The target was a bacterial polymerase beta nucleotidyltransferase domain-containing protein.

Target sequence: MLQLREQDRHTLQATLARFPEVRRAWVFGSRAAGRARRASDIDLAIEAPALAPARWHDLIEALEQAPVIYRLDVIHLDTLDDPVLKQAILHNRTPL

Starting nanobody, numbered sequentially along the chain: QVQLVESGGGPVEAGGSLRLSCAASGRTSRIKAMAWFRQAPGKEREFLSVLWYSLGVTSIADSVKGRFTMSRDPAKITVYLQMNGLKPEDTAVYYCAAMRRLLFSGSNIEPYMDDWGQGTQVTVSS

Predicted structure:
Amino acid sequence: MLQLREQDRHTLQATLARFPEVRRAWVFGSRAAGRARRASDIDLAIEAPALAPARWHDLIEALEQAPVIYRLDVIHLDTLDDPVLKQAILHNRTPL
Amino acid sequence: QVQLVESGGGPVEAGGSLRLSCAASGRTSRIKAMAWFRQAPGKEREFLSVLWYSLGVTSIADSVKGRFTMSRDPAKITVYLQMNGLKPEDTAVYYCAAMRRLLFSGSNIEPYMDDWGQGTQVTVSS
């Protein structure tokens, strides 16, 4: 089961490395069973408690410009206070 | 584009029940979440519930928890809002909304909704 191409993982890691505020990045999945069409989007949860709102926009722009062919979903985990969504992400995450 | 059509609104007596539906059409394969909001006259629009498709979970606002339940059709992009124990304070226009990308920071998801229905009126008489 391939969650992420090695090339895409490295590209995303390099992009995030430009933002020292990012402590961790997680992949969370709509589909863990490896159904490629359903898992074509990459779902990221970003731990960056010190990231200012303006920097969030910069981070999103950098990720959107990265040479990754899949669409990205990106959630700022530290600012999420919806307990149902937050627990769902925390239970179904893998380190980027 | 996604088109959203709400239905099921109308007059109802206090204590009664109503089920709203929201059918999505168009480019529905890109929908990541669908949500219910309401707006009473002279008030700001209020979040009620959201279903997160990729995770298969539903969140509901504390103000209506225990009375309102959100669900989805297993075969089509259609969501429902079951409203029980209705009160005159629930009188509002109820809106369905869809989010096509998860690109958000913060707890308020309303600004990230891409598509909105025209709304359906719910009027609860005392």

All structures and binding effects described here were computed, and none was measured.

## Candidate 1

F104->G in the binder's CDR3 was a probable large impairment. The phenylalanine had rested against target I75 and L80 while its backbone hydrogen-bonded to target V74 and H76. Glycine kept only the V74 bond, and neighbouring S105 lost its hydrogen bonds, suggesting that the ring had helped anchor the loop.

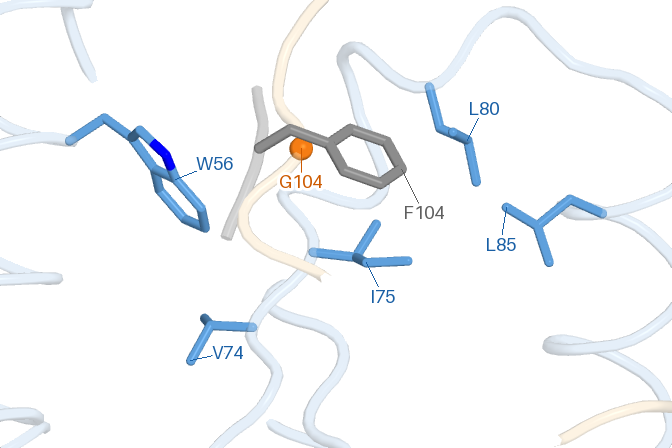
F104->G near target V74, I75 and L80, with the old side chain gray, the new one orange and target residues blue. In every panel, a dashed line is a polar contact in that particular model; the discussion ignores those that don't recur across predictions.

## Candidate 2

Following L55->F + R101->L + L103->N, the binder was predicted to bind far less tightly. In CDR2, F55 added hydrophobic contacts with target L85 and I89. In CDR3, L101 could not maintain the arginine's salt bridge to target E64, and residue 103 moved from target V74 to I60. No single mutation could be blamed.

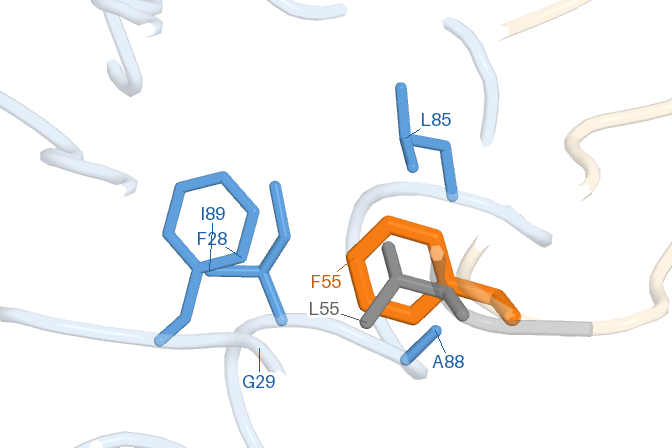
L55->F near target F28, L85, A88 and I89.

## Candidate 3

After R30->F + L103->A + S107->D, the binder showed a loss in predicted affinity. F30, in CDR1, removed a like-charge pairing with target R71, and A103 touched target I60 instead of V74. D107 hydrogen-bonded to the backbone of target D81 but placed acid beside acid, a possible cost.

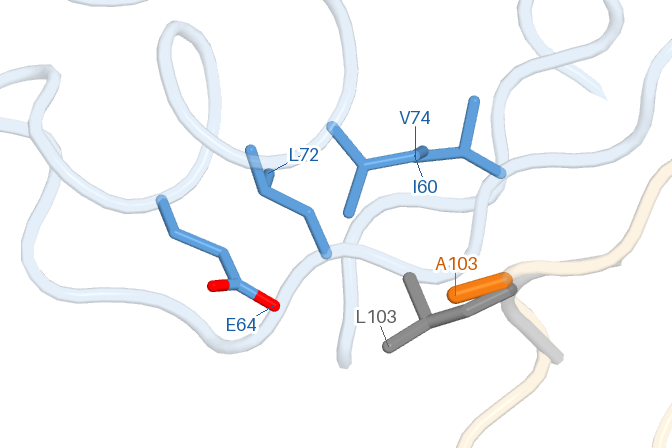
L103->A near target I60 and V74.

## Candidate 4

For variant V57->M, computed affinity roughly matched that of the working design, still the starting nanobody. This CDR2 residue stayed against target V84 and left A88, while small gains and losses elsewhere may have cancelled. The mutation was not kept.

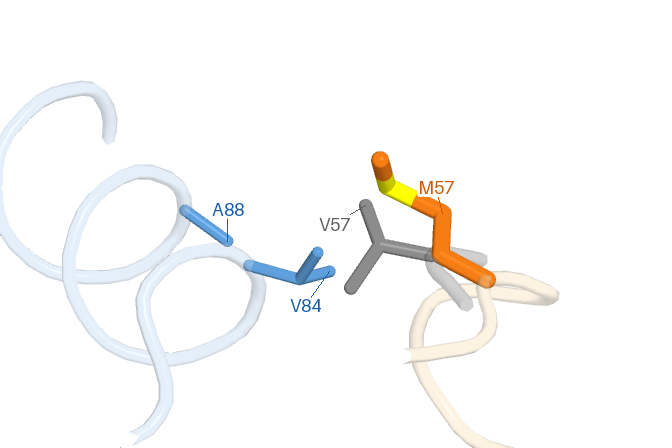
V57->M beside target V84 and A88.

## Candidate 5

K32->L + S54->A + L102->I was a probable severe impairment, and the binder could not be placed reliably. Previously, K32 had formed salt bridges with target D41 and D73, S54 had grazed target D43, and L102 had paired its backbone with target V74. Removing the charge or branching the side chain near that backbone might have mattered, but no new contacts were available to judge from.

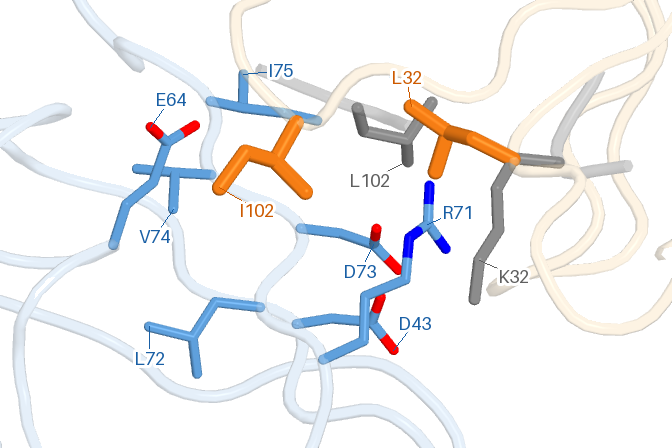
L102->I and K32->L near target D43, D73, V74 and I75.

## Candidate 6

With F104->R, the binder was expected to bind less tightly. Arginine preserved the backbone bonds to target V74 and H76 and still reached L80, but lost I75. A flexible, charged side chain apparently suited this hydrophobic patch less well than a ring.

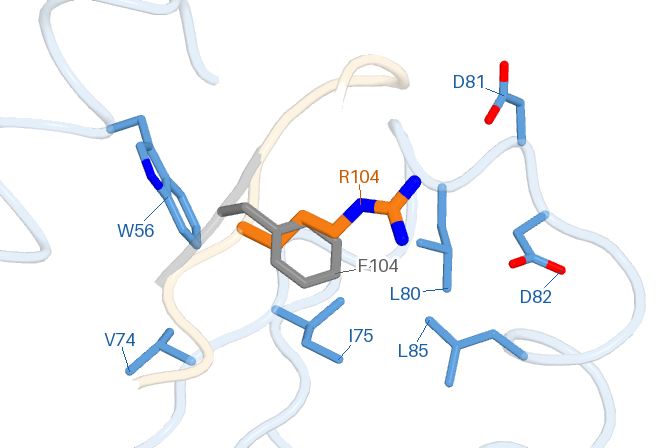
F104->R near target V74, I75 and L80.

## Candidate 7

R30->W + S59->Y + F104->M brought a predicted loss in affinity. W30 found no stable partner, and Y59 exchanged a hydrogen bond to target D82 for contact with D82 and P83. M104 retained the backbone bonds but left target I75 and L80, hinting that hydrophobicity alone was insufficient, although the other mutations confounded this reading.

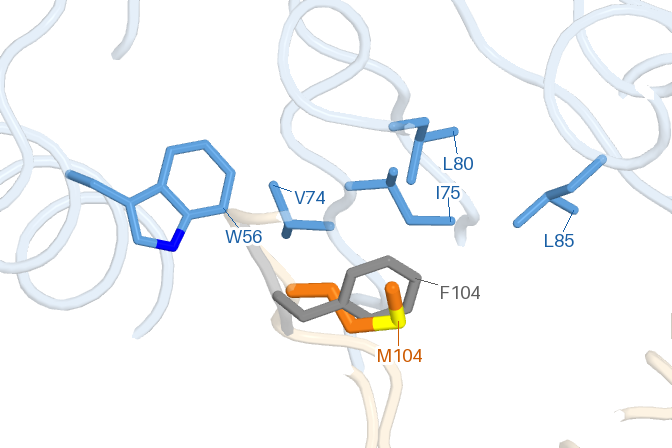
F104->M near target I75 and L80.

## Candidate 8

In variant W52->Y + L103->Q + S105->R, predicted affinity increased over the working design. Y52, in CDR2, preserved the aromatic contact with target L85, which binder F104 now also reached. Q103 shifted from target V74 to I60. R105 gave up the serine's hydrogen bond to target T79, but its longer chain lay across P53, W56, H76 and T79. Their individual contributions were unresolved, and all three mutations entered the working design.

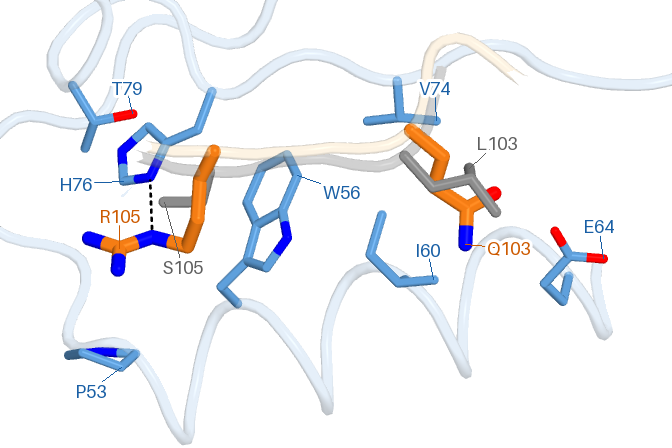
S105->R and L103->Q near target P53, W56, I60 and H76.

## Candidate 9

Y52->S was a probable impairment. Serine was too short to hold the tyrosine's contact with target L85, and binder F104 lost that residue too. The ring at position 52 therefore seemed to support a hydrophobic cluster shared by CDR2 and CDR3.

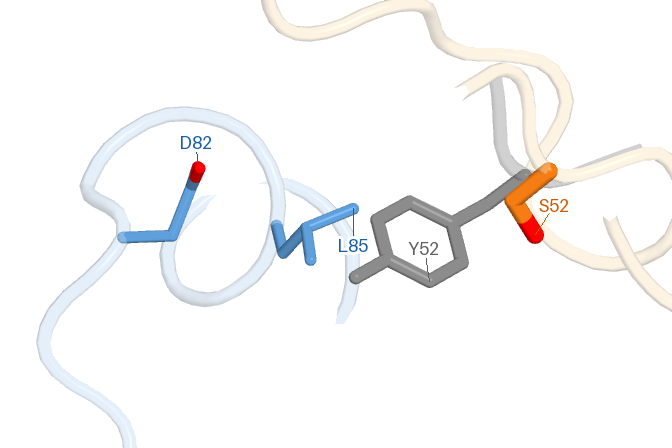
Y52->S near target D82 and L85.

## Candidate 10

Following R105->Y, the binder was predicted to bind about as tightly as the working design. Tyrosine covered much the same surface, adding target A52 and hydrogen-bonding to the backbone of target L51 instead of to H76. The positive charge appeared dispensable, though R105 was retained.

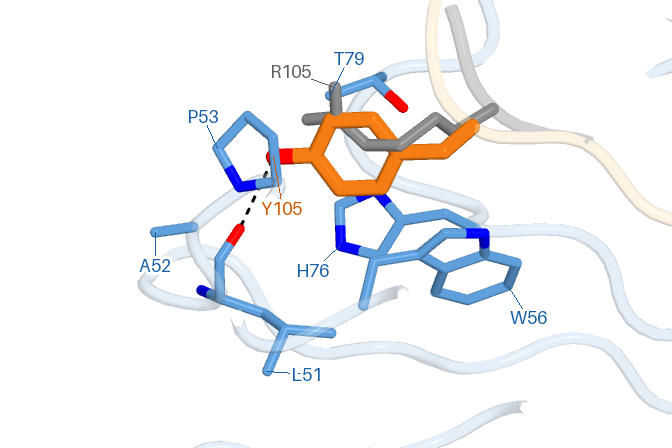
R105->Y near target L51, P53, W56 and H76.

## Candidate 11

After L55->W + S59->Y + R101->T, the binder showed lower computed affinity. W55 left target A88, spread across F28, D73, I75 and L85, and hydrogen-bonded to D43. Y59 again lacked the hydrogen bond to target D82, while the short T101 lost the arginine's links to target E64 and L72. These losses may have outweighed the broader contact.

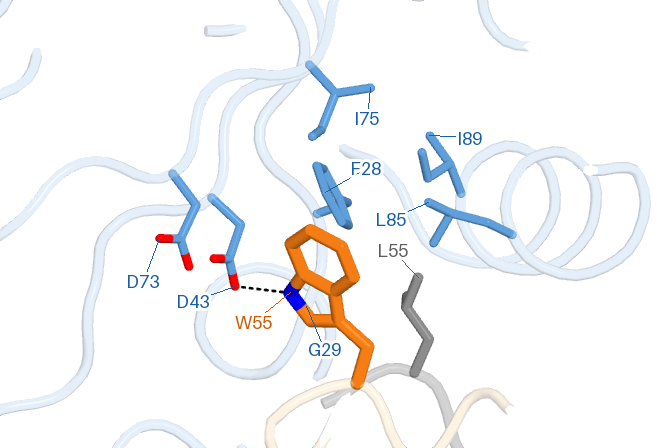
L55->W near target F28, D43, I75 and L85.

## Candidate 12

For variant Y52->T + R101->Y + F104->R, modelled affinity fell far below that of the working design. T52 lost target L85, and Y101 touched target L72 without the salt bridge to E64. R104 only brushed target L80 and lacked the backbone bonds to V74 and H76. Removing the aromatic rings at 52 and 104 together plausibly undid the hydrophobic cluster.

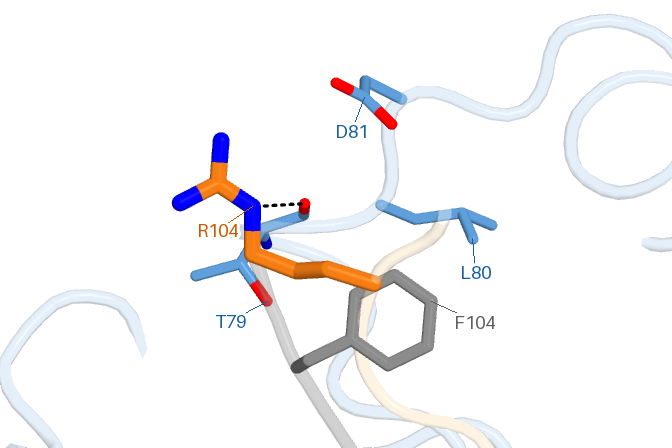
F104->R near target T79, L80 and D81, with the old binder laid onto the new pose.

## Candidate 13

V57->F + F104->N + S107->L was a probable major impairment, and the binder shifted on the target. F57 kept target V84 and A88, while L107 moved from target D81 to P83. Polar N104 made new hydrogen bonds to target H76 and T79, but both it and binder L102 lost their backbone pairing with target V74, which may have displaced the loop.

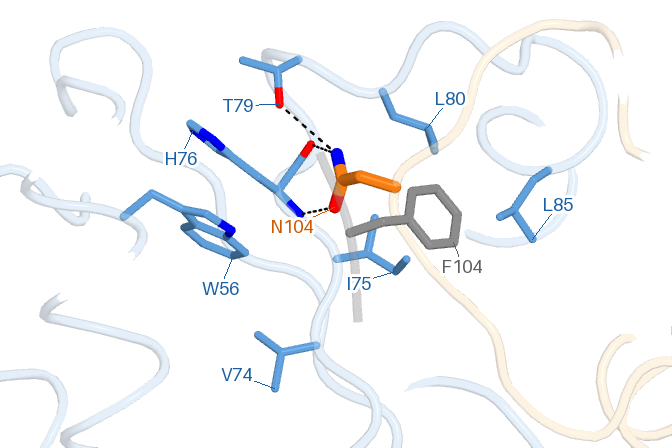
F104->N near target V74, I75, H76 and T79.

## Candidate 14

With K32->R + R100->Q + R105->I, the binder was expected to bind about as tightly as the working design, which stayed unchanged. R32 conserved the salt bridges to target D41, D43 and D73. The hydrogen bond from position 100 to target R71 used the binder's backbone and survived. I105 lost target P53 and the bond to H76, but still covered W56, H76 and T79.

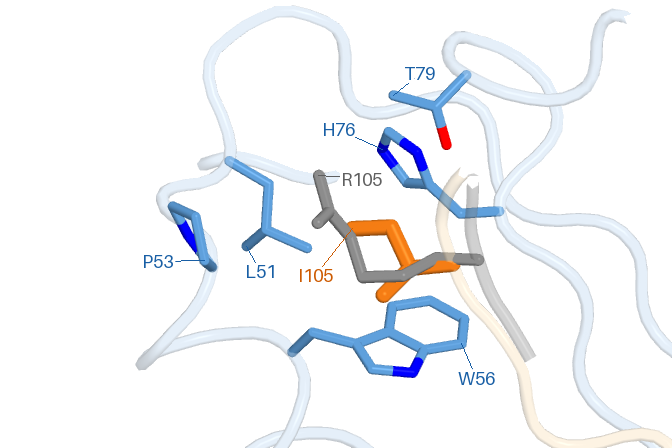
R105->I near target W56, H76 and T79.

## Candidate 15

After R105->T, the binder showed approximate parity in predicted affinity with the working design. Threonine contacted target W56 and hydrogen-bonded to H76 and T79, much as the original serine had. Length thus seemed unimportant here, casting doubt on R105 as the source of candidate 8's gain. The mutation was not adopted.

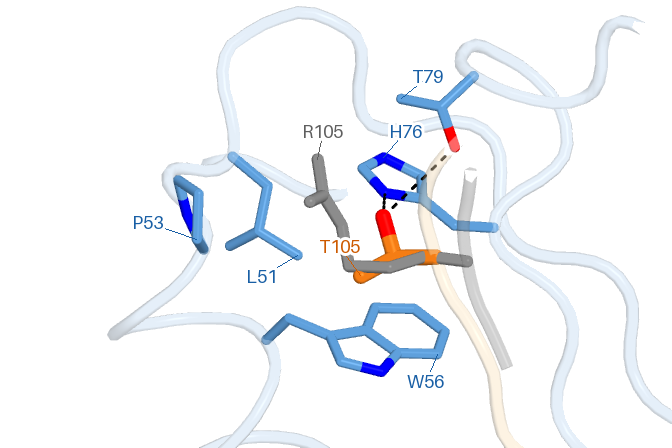
R105->T near target W56, H76 and T79.

## Candidate 16

In variant L55->W, predicted affinity rose above that of the working design. Leucine had touched target F28 and A88, whereas the larger indole spanned F28, D73, I75 and L85 and hydrogen-bonded to D43, suiting a site with both hydrophobic and acidic walls. The gain came despite the loss of the salt bridge from binder R101 to target E64. It also implicated S59->Y, R101->T or both in candidate 11's decline. The mutation was kept.

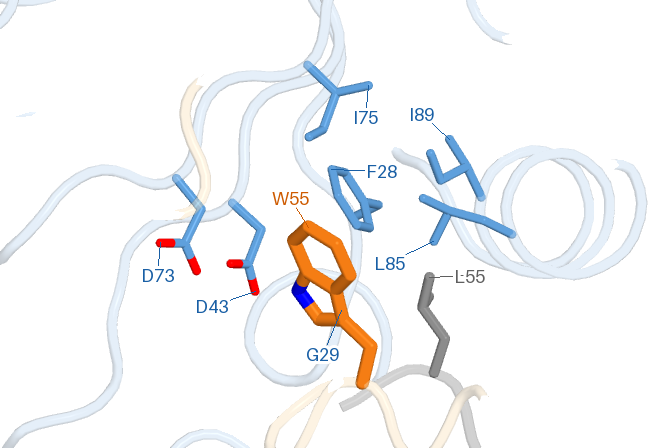
L55->W near target F28, D43, D73, I75 and L85.

## What the predictions favored

The best design overall was candidate 16, which carried W52->Y + L55->W + L103->Q + S105->R and had a confidently predicted interface.

Final sequence: QVQLVESGGGPVEAGGSLRLSCAASGRTSRIKAMAWFRQAPGKEREFLSVLYYSWGVTSIADSVKGRFTMSRDPAKITVYLQMNGLKPEDTAVYYCAAMRRLQFRGSNIEPYMDDWGQGTQVTVSS

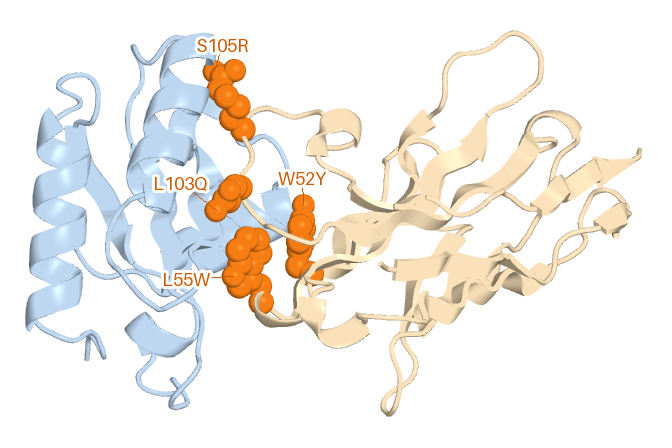
The final complex, with the target pale blue, the binder pale orange and side chains differing from the start as orange spheres.

The predictions favored a CDR3 whose backbone, at L102 and F104, paired with target V74 and H76, backed by aromatic side chains around target I75 and L85. Phenylalanine at binder position 104 was the best-supported requirement, since every candidate replacing it fared worse. A ring at 52 also mattered, and tryptophan at 55 gave the only gain traceable to a single mutation.

Evidence for the binder's polar positions came from combined mutations and was less certain. It favored a positive charge at 32 facing the target's aspartates, serine at 59 for target D82, and retaining R101. Glutamine suited 103, where it finally touched target I60 and V74 and hydrogen-bonded to E64 and the L72 backbone. Position 105 accepted varied side chains against target W56 and H76, and 57 tolerated methionine. The predictions argued against small residues at 52, non-aromatic residues at 104 and, more tentatively, tyrosine at 59 or an acid beside target D81.